Researcher: The target is a cupin domain-containing protein from Eubacteriales, with this sequence: MSYFARMNPAVYTEPHGSVNYPIFTAENAPVSGVSASAAVYLNDEYPVPGVHEDNEGFYVYAGKGMAKVGDEETAISEGCCFYAPAGVKHQIKKDKDCGELKIFLFHF

The starting design is a 93-residue minibinder: GFTIRDVELPEEERAAIAEVMGVEDDDDLPDDLSVEEIFDAFAERYPQFHKKKEALDEVEADDDLSEAERKEQIYQIMRSMVLTAEYLRRLLQ

Predicted starting complex, target first:
Amino acid sequence: MSYFARMNPAVYTEPHGSVNYPIFTAENAPVSGVSASAAVYLNDEYPVPGVHEDNEGFYVYAGKGMAKVGDEETAISEGCCFYAPAGVKHQIKKDKDCGELKIFLFHF
Amino acid sequence: GFTIRDVELPEEERAAIAEVMGVEDDDDLPDDLSVEEIFDAFAERYPQFHKKKEALDEVEADDDLSEAERKEQIYQIMRSMVLTAEYLRRLLQ
């Protein structure tokens, strides 16, 4: 077990409209119940909303888009940070004139 | 089942499908090309997309979905697959 991990670009998942690169998972995280990923959003339309029993945090490190969390919707861009608490529906999309929206996301 | 006519994709995404299907021009795609044929072709070219094919099968077998809900979910899965394939191609160049 290590306290440090690096994104492996050969390892990813493709949830609705994004490519997610896991960094910490249940298999390597030094704390139970957490995870961290770098995500590239390619969709310019909202997908089916996400919802889950843990909390999720998001930090936009490149690009521009929109996020809907619960009943609140706002533009997001580099430097924006937001949370989807457990049970709260959330959706993310890139701006149409933006090639990729890059978000560091983490569950806790 | 659903065909490519039932799924209204942007021009670039239709072009990506044409390339995977081995058709030079996206205007030459058959109007009745089934969604299943598209997903099979992508899974052959990109083995990781077997999970997308599984998701399609689950949506098609879900008796609780209305026709409109099923169509929307298939659209979302297909679009996710096509966009991801194009992104991955850019990384390998």

How does it sit?

Modeller: All structures and binding outcomes here are computed rather than measured. The binder leans mainly on helix 4. Its Leu83, Thr84, Tyr87 and Leu88 cover target strand residues, including Tyr12, Val19 and Tyr21, and the loop at Leu42. Its Tyr75 and Arg79 meet the target's acidic Asp44 and Glu45 region, while its Gln48, Phe49 and Lys52 lie along target Tyr12 to Glu14.

Researcher: The first candidate is Tyr75Leu. The binder's tyrosine hydrogen-bonds to target Glu45. What happens?

Modeller: It is predicted to bind more weakly, so the starting design remains the incumbent. No reliable pose emerges, but leucine cannot donate a hydrogen bond, and Glu45 probably misses its polar partner.

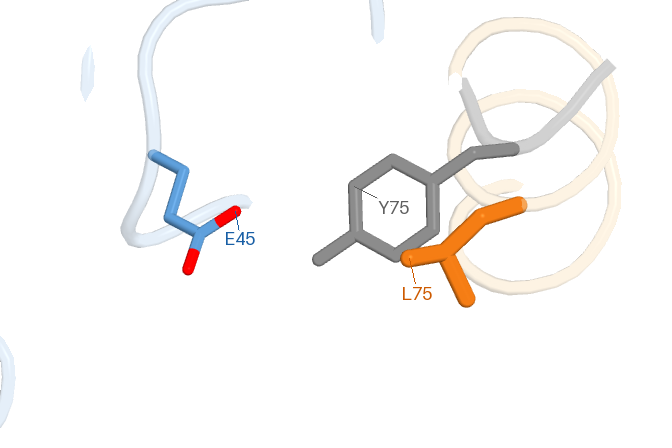
Tyr75Leu beside target Glu45, with the old side chain gray, the new one orange and target residues blue. Throughout, dashed lines are the polar contacts of just the one model drawn; the description keeps to bonds found in a majority of the models.

Researcher: What about Arg79His with Leu88Met? In helix 4, Arg79 forms salt bridges with target Asp44 and Glu45, and Leu88 rests against target Tyr12.

Modeller: Predicted binding is much weaker, and the pair is dropped. The binder's placement becomes uncertain. Histidine is shorter than arginine and mostly uncharged, so losing the salt bridges is a plausible cause, though the methionine may contribute.

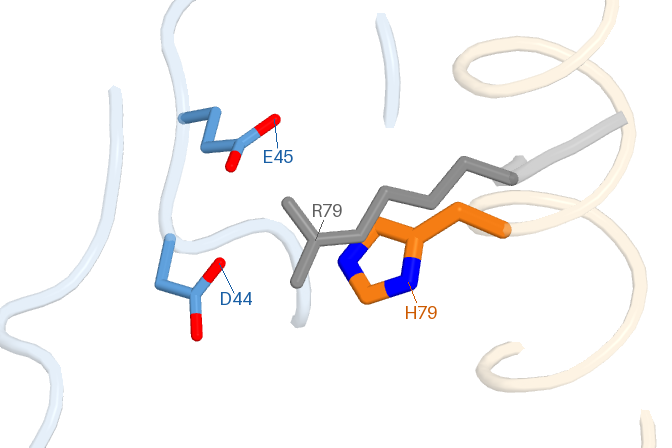
Arg79His with target Asp44 and Glu45.

Researcher: Next is Lys52His, in helix 3. The lysine hydrogen-bonds to the backbone of target Glu14.

Modeller: This candidate is predicted to bind far more tightly and becomes the incumbent. Histidine keeps that bond and also packs against target Thr13, Glu14 and Pro15, which suggests that this stretch rewards a side chain lying along it.

The pose shifts too. Binder Gln48 trades its hydrogen bond with target Tyr12 for packing and a backbone hydrogen bond at Thr13, and binder Lys51 gains a salt bridge with Glu14. Binder Phe49 leaves Glu14, and Ser80 leaves target His16. The benefit may come partly from this reseating.

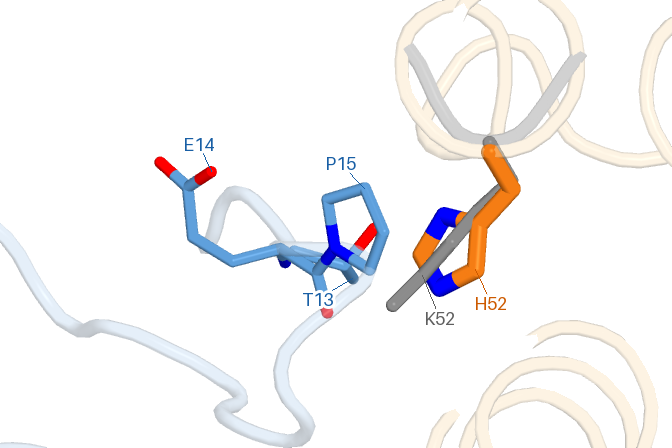
Lys52His with target Thr13, Glu14 and Pro15, the old binder laid onto the new pose.

Researcher: And Glu8Asp? That binder loop residue has no steady contact with the target.

Modeller: The predicted effect is neutral, and the incumbent stays. Aspartate keeps the charge and makes no lasting contact either.

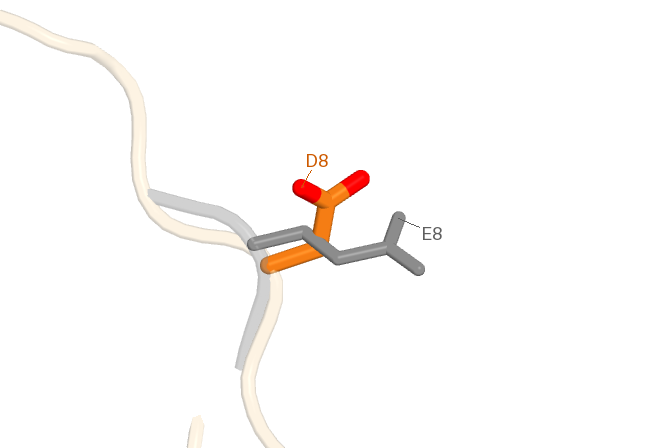
Glu8Asp, with no target residue close enough to draw.

Researcher: Take Thr84Val with Leu91Arg, both in helix 4. Thr84 now touches target Thr13 and Val19, and Leu91 touches target Val11.

Modeller: The pair is computed to be unfavorable and is not kept. Valine makes the same contacts as threonine. Arginine still touches Val11 and adds hydrogen bonds to target Tyr21 and the Pro9 backbone, so the contacts don't explain the loss. Placing a charge against a nonpolar patch may be costly, but neither edit is isolated.

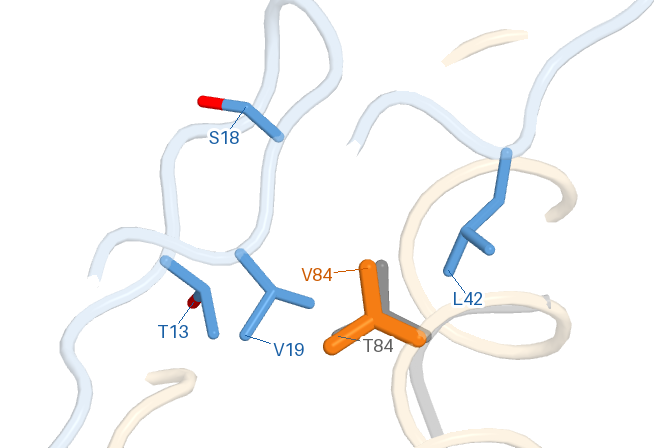
Thr84Val among target Thr13, Ser18, Val19 and Leu42.

Researcher: How do Tyr75Arg and Gln76Leu fare? Tyr75 has its hydrogen bond to target Glu45, and Gln76 packs against target Pro47 and Val48.

Modeller: That candidate is expected to be a stronger binder, and both edits carry forward. Arg75 makes a salt bridge with Glu45, and Leu76 packs against Glu45 and Val48. Arginine plausibly suits the acid and leucine the nonpolar valine, although their shares cannot be separated. The gain comes despite binder Glu72 now sitting near the like charge of Glu45.

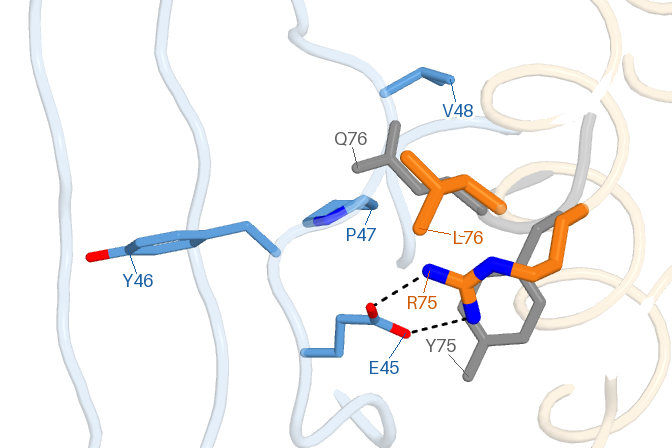
Gln76Leu and Tyr75Arg with target Glu45, Tyr46, Pro47 and Val48.

Researcher: Now Phe49Leu with Thr84Ala. Phe49, in a binder loop, touches target Thr13, while Thr84 touches Thr13 and Val19.

Modeller: The predicted effect is positive, making this the new incumbent. Both new residues touch Thr13, though alanine no longer reaches Val19, and binder Ser80 gains a hydrogen bond to target Asn43. Smaller side chains may let the binder settle more snugly, but either edit could be responsible.

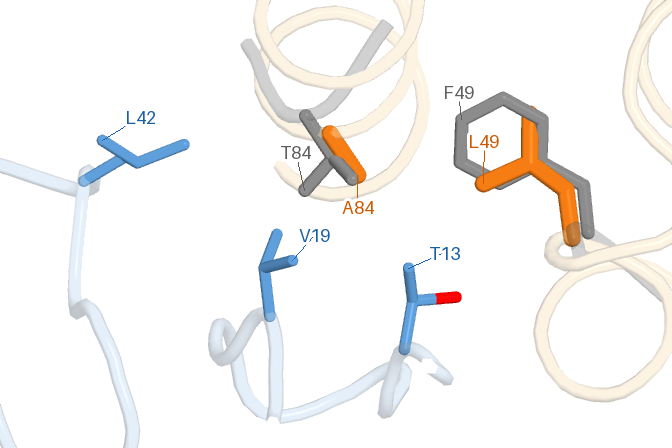
Thr84Ala and Phe49Leu with target Thr13, Val19 and Leu42.

Researcher: What of Leu9Phe with Asp27Gly? Both sit in binder loops without steady target contacts.

Modeller: Predicted binding is about the same, so neither is kept. The added ring and the lost charge both stay clear of the interface.

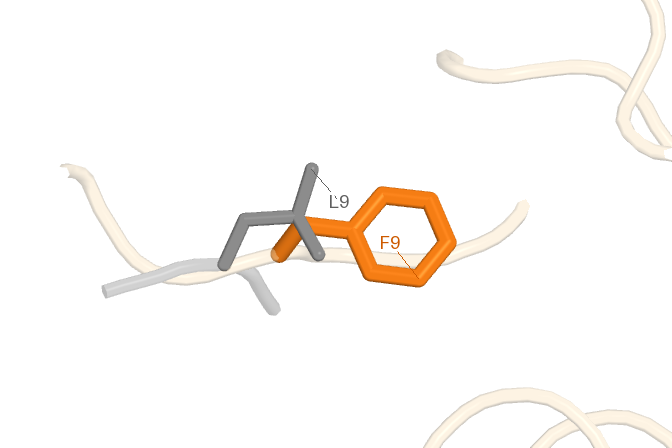
Leu9Phe, with no target residue within drawing range.

Researcher: Then Thr3Arg, at another binder loop position with no lasting hold on the target?

Modeller: It is expected to bind about as well as the incumbent, which stays. The arginine finds no steady partner on the target.

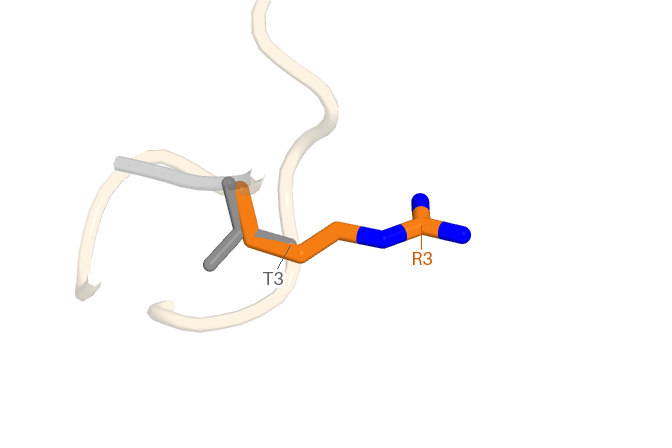
Thr3Arg, with no target residue near enough to show.

Researcher: Consider Glu44Arg with Arg79Lys. The binder's Glu44, in helix 2, has no stable target contact, and Arg79 bridges the target's Asp44 and Glu45.

Modeller: Together they are computed to be neutral and are left out. Binder Arg44 stays off the target. Lys79 keeps the salt bridges and packs against Glu45, suggesting that either long, positive side chain serves here.

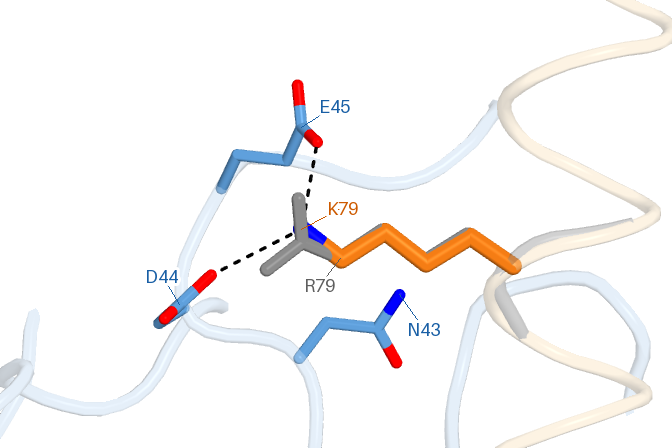
Arg79Lys with target Asn43, Asp44 and Glu45.

Researcher: What about Tyr87Leu with Leu91Gly? Tyr87 covers target Val19, Tyr21, Val40 and Leu42 and hydrogen-bonds to Tyr21. Leu91 lies against target Val11.

Modeller: This is expected to be a weaker binder, and the incumbent holds. Leu87 keeps the aliphatic contacts but loses Tyr21 entirely, and Gly91 lets go of Val11. Binder Glu86 picks up target Leu42, but His52 loses its packing and hydrogen bond at Glu14, and Ser80 its bond to Asn43. Stripping this end of helix 4 seems to loosen the wider interface, and glycine may also weaken the helix.

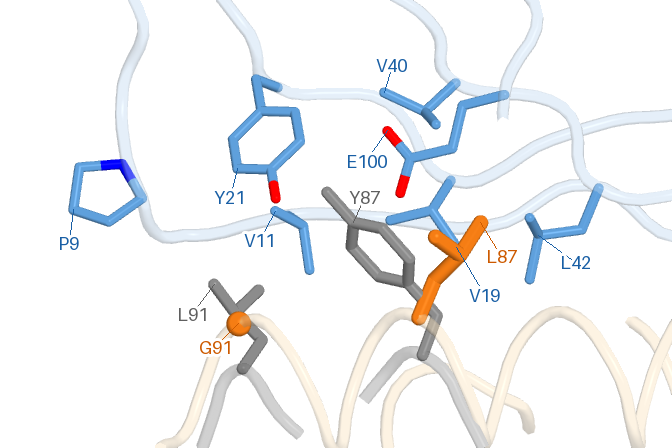
Tyr87Leu and Leu91Gly with target Pro9, Val11, Val19, Tyr21, Val40, Leu42 and Glu100.

Researcher: Next comes Asp57Glu with Arg79Lys. Asp57, in helix 3, has no steady target contact, while Arg79 pairs with target Asp44 and Glu45.

Modeller: There is essentially no change in predicted binding, and neither is adopted. Glu57 gains no partner, and lysine again holds both acids and packs against Glu45.

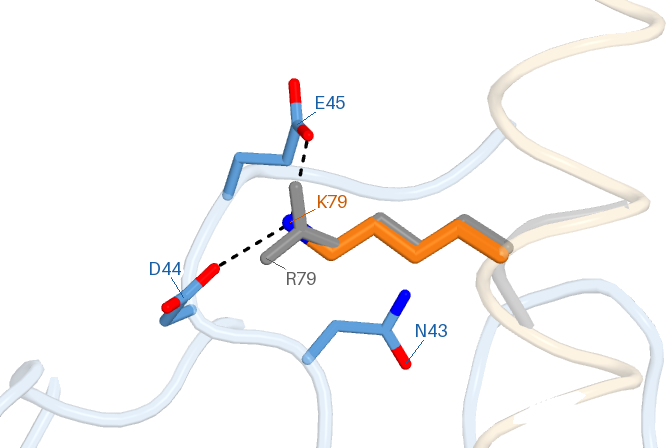
Arg79Lys beside target Asn43, Asp44 and Glu45.

Researcher: And His52Ser with Leu76Asn? His52 lies along target Thr13 to Pro15, bonded to the Glu14 backbone, and Leu76 packs against target Glu45 and Val48.

Modeller: The candidate is predicted to bind more weakly and is set aside. Ser52 only grazes Pro15, and Asn76 merely brushes target Glu45, Tyr46 and Val48. Binder Lys51 stops packing against Glu14, Ser80 loses its bond to Asn43, and Glu72 is no longer close to Glu45. Reduced packing at both sites is the likely cost, though I can't apportion it.

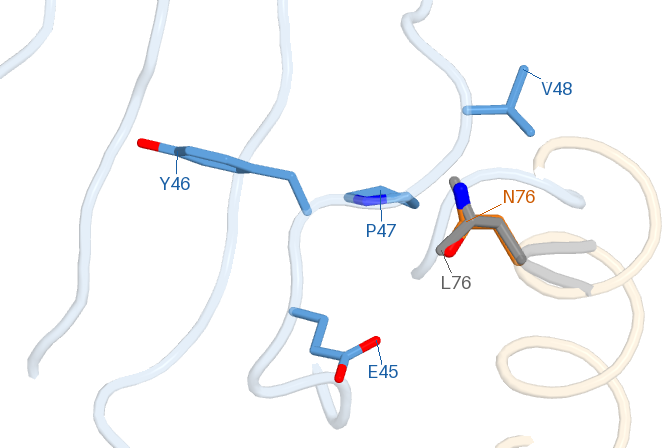
Leu76Asn with target Glu45, Tyr46, Pro47 and Val48.

Researcher: What does Arg79Lys do alone, given the arginine's salt bridges to target Asp44 and Glu45?

Modeller: Its predicted effect is negligible, so arginine stays. Lysine preserves the bridges, and its extra packing against Glu45 brings no evident gain. Charge and reach appear to be what matter.

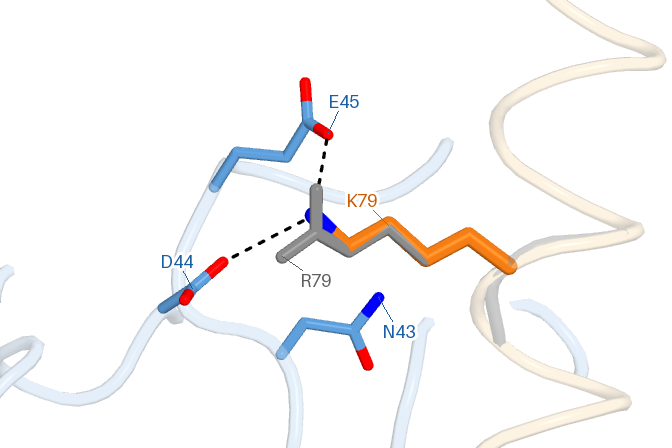
Arg79Lys near target Asn43, Asp44 and Glu45.

Researcher: How about binder Glu44Lys in helix 2 with Arg89Lys in helix 4? Neither old residue touches the target steadily.

Modeller: Predicted binding is much as before, and the incumbent remains. Neither lysine engages the target, even the one on the main contact helix.

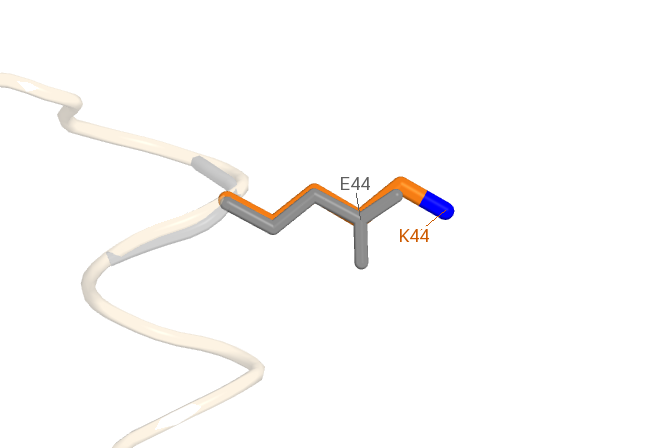
Glu44Lys, with no target residue close enough to draw.

Researcher: And Ala43Val, in helix 2, where the binder's alanine has no regular target contact?

Modeller: The edit is computed to make no real difference and is not carried forward. Valine's extra bulk finds nothing on the target to rest against.

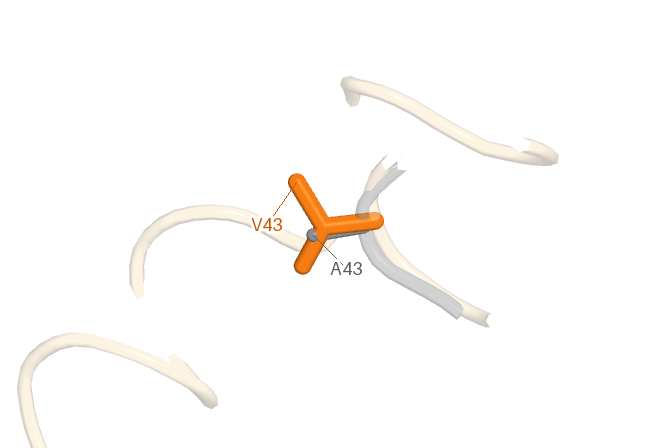
Ala43Val, with no target residue within drawing range.

Researcher: Take His52Leu with Arg79Lys. His52 has its packing along target Thr13 to Pro15 and its bond to the Glu14 backbone, and Arg79 bridges target Asp44 and Glu45.

Modeller: This is predicted to bind about as tightly as the incumbent, which stays. Lys79 behaves as before. Leu52 covers the same stretch without the hydrogen bond, while binder Lys51 loses its packing on Glu14 and Pro15. Since Arg79Lys alone is neutral, I infer that packing at position 52 matters more than the bond, which the original lysine also made.

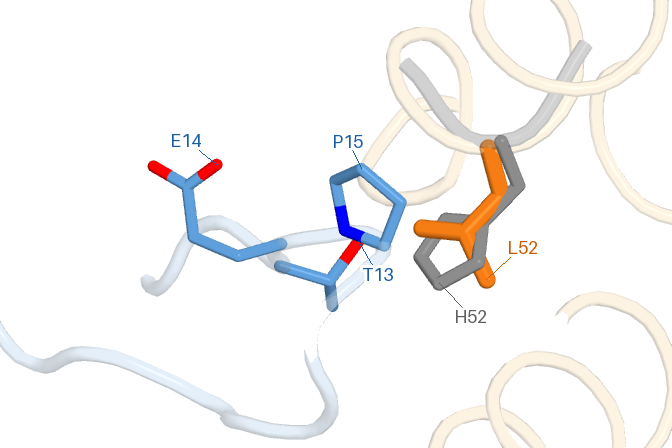
His52Leu with target Thr13, Glu14 and Pro15.

Researcher: What about Glu72Asp with Ala84Asp, both in helix 4? Glu72 sits near the like charge of target Glu45, and Ala84 touches target Thr13.

Modeller: The predicted effect is strongly negative, and both edits are discarded. There is no trustworthy pose to inspect. Asp72 keeps an existing charge, whereas Asp84 would put a new one in a tight, largely nonpolar spot. That makes Asp84 the likelier cause, though it isn't isolated.

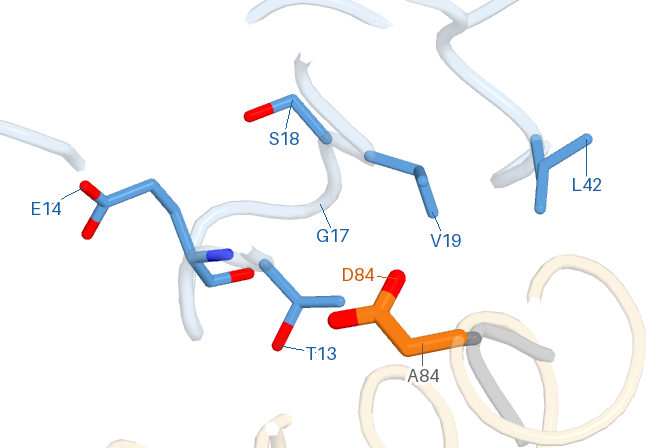
Ala84Asp with target Thr13, Glu14, Gly17, Ser18, Val19 and Leu42, the variant laid onto the earlier design's pose.

Researcher: Which design comes out best overall?

Modeller: The one carrying Phe49Leu, Lys52His, Tyr75Arg, Gln76Leu and Thr84Ala. It is predicted to bind far more tightly than the starting design, with a confidently modelled interface. Its sequence is: GFTIRDVELPEEERAAIAEVMGVEDDDDLPDDLSVEEIFDAFAERYPQLHKHKEALDEVEADDDLSEAERKEQIRLIMRSMVLAAEYLRRLLQ

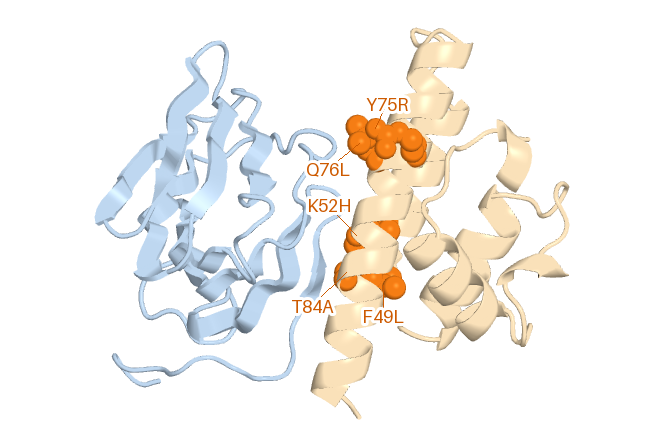
The final complex, target pale blue and binder pale orange, with side chains that differ from the start as orange spheres.

Researcher: So what does this target want from a binder?

Modeller: Along target Thr13 to Pro15, the predictions favor a side chain at binder position 52 that packs broadly, either histidine or leucine, supported by Gln48, Leu49 and Lys51. At the target's Asp44 and Glu45, they favor long, positive side chains: arginine at binder position 75 and arginine or lysine at 79, with leucine at 76 against target Val48.

Over the target's strands and Leu42, they favor keeping binder Leu83, a small, uncharged residue at 84, tyrosine at 87 to reach target Tyr21, and leucine at 91 against target Val11. Several of these preferences rest on paired edits and are less certain individually.

The predictions argue against removing the polar partners of the target's acids, trimming the packing at binder positions 52, 76, 87 and 91, or placing an acid at 84. Edits away from the interface leave predicted binding essentially unchanged.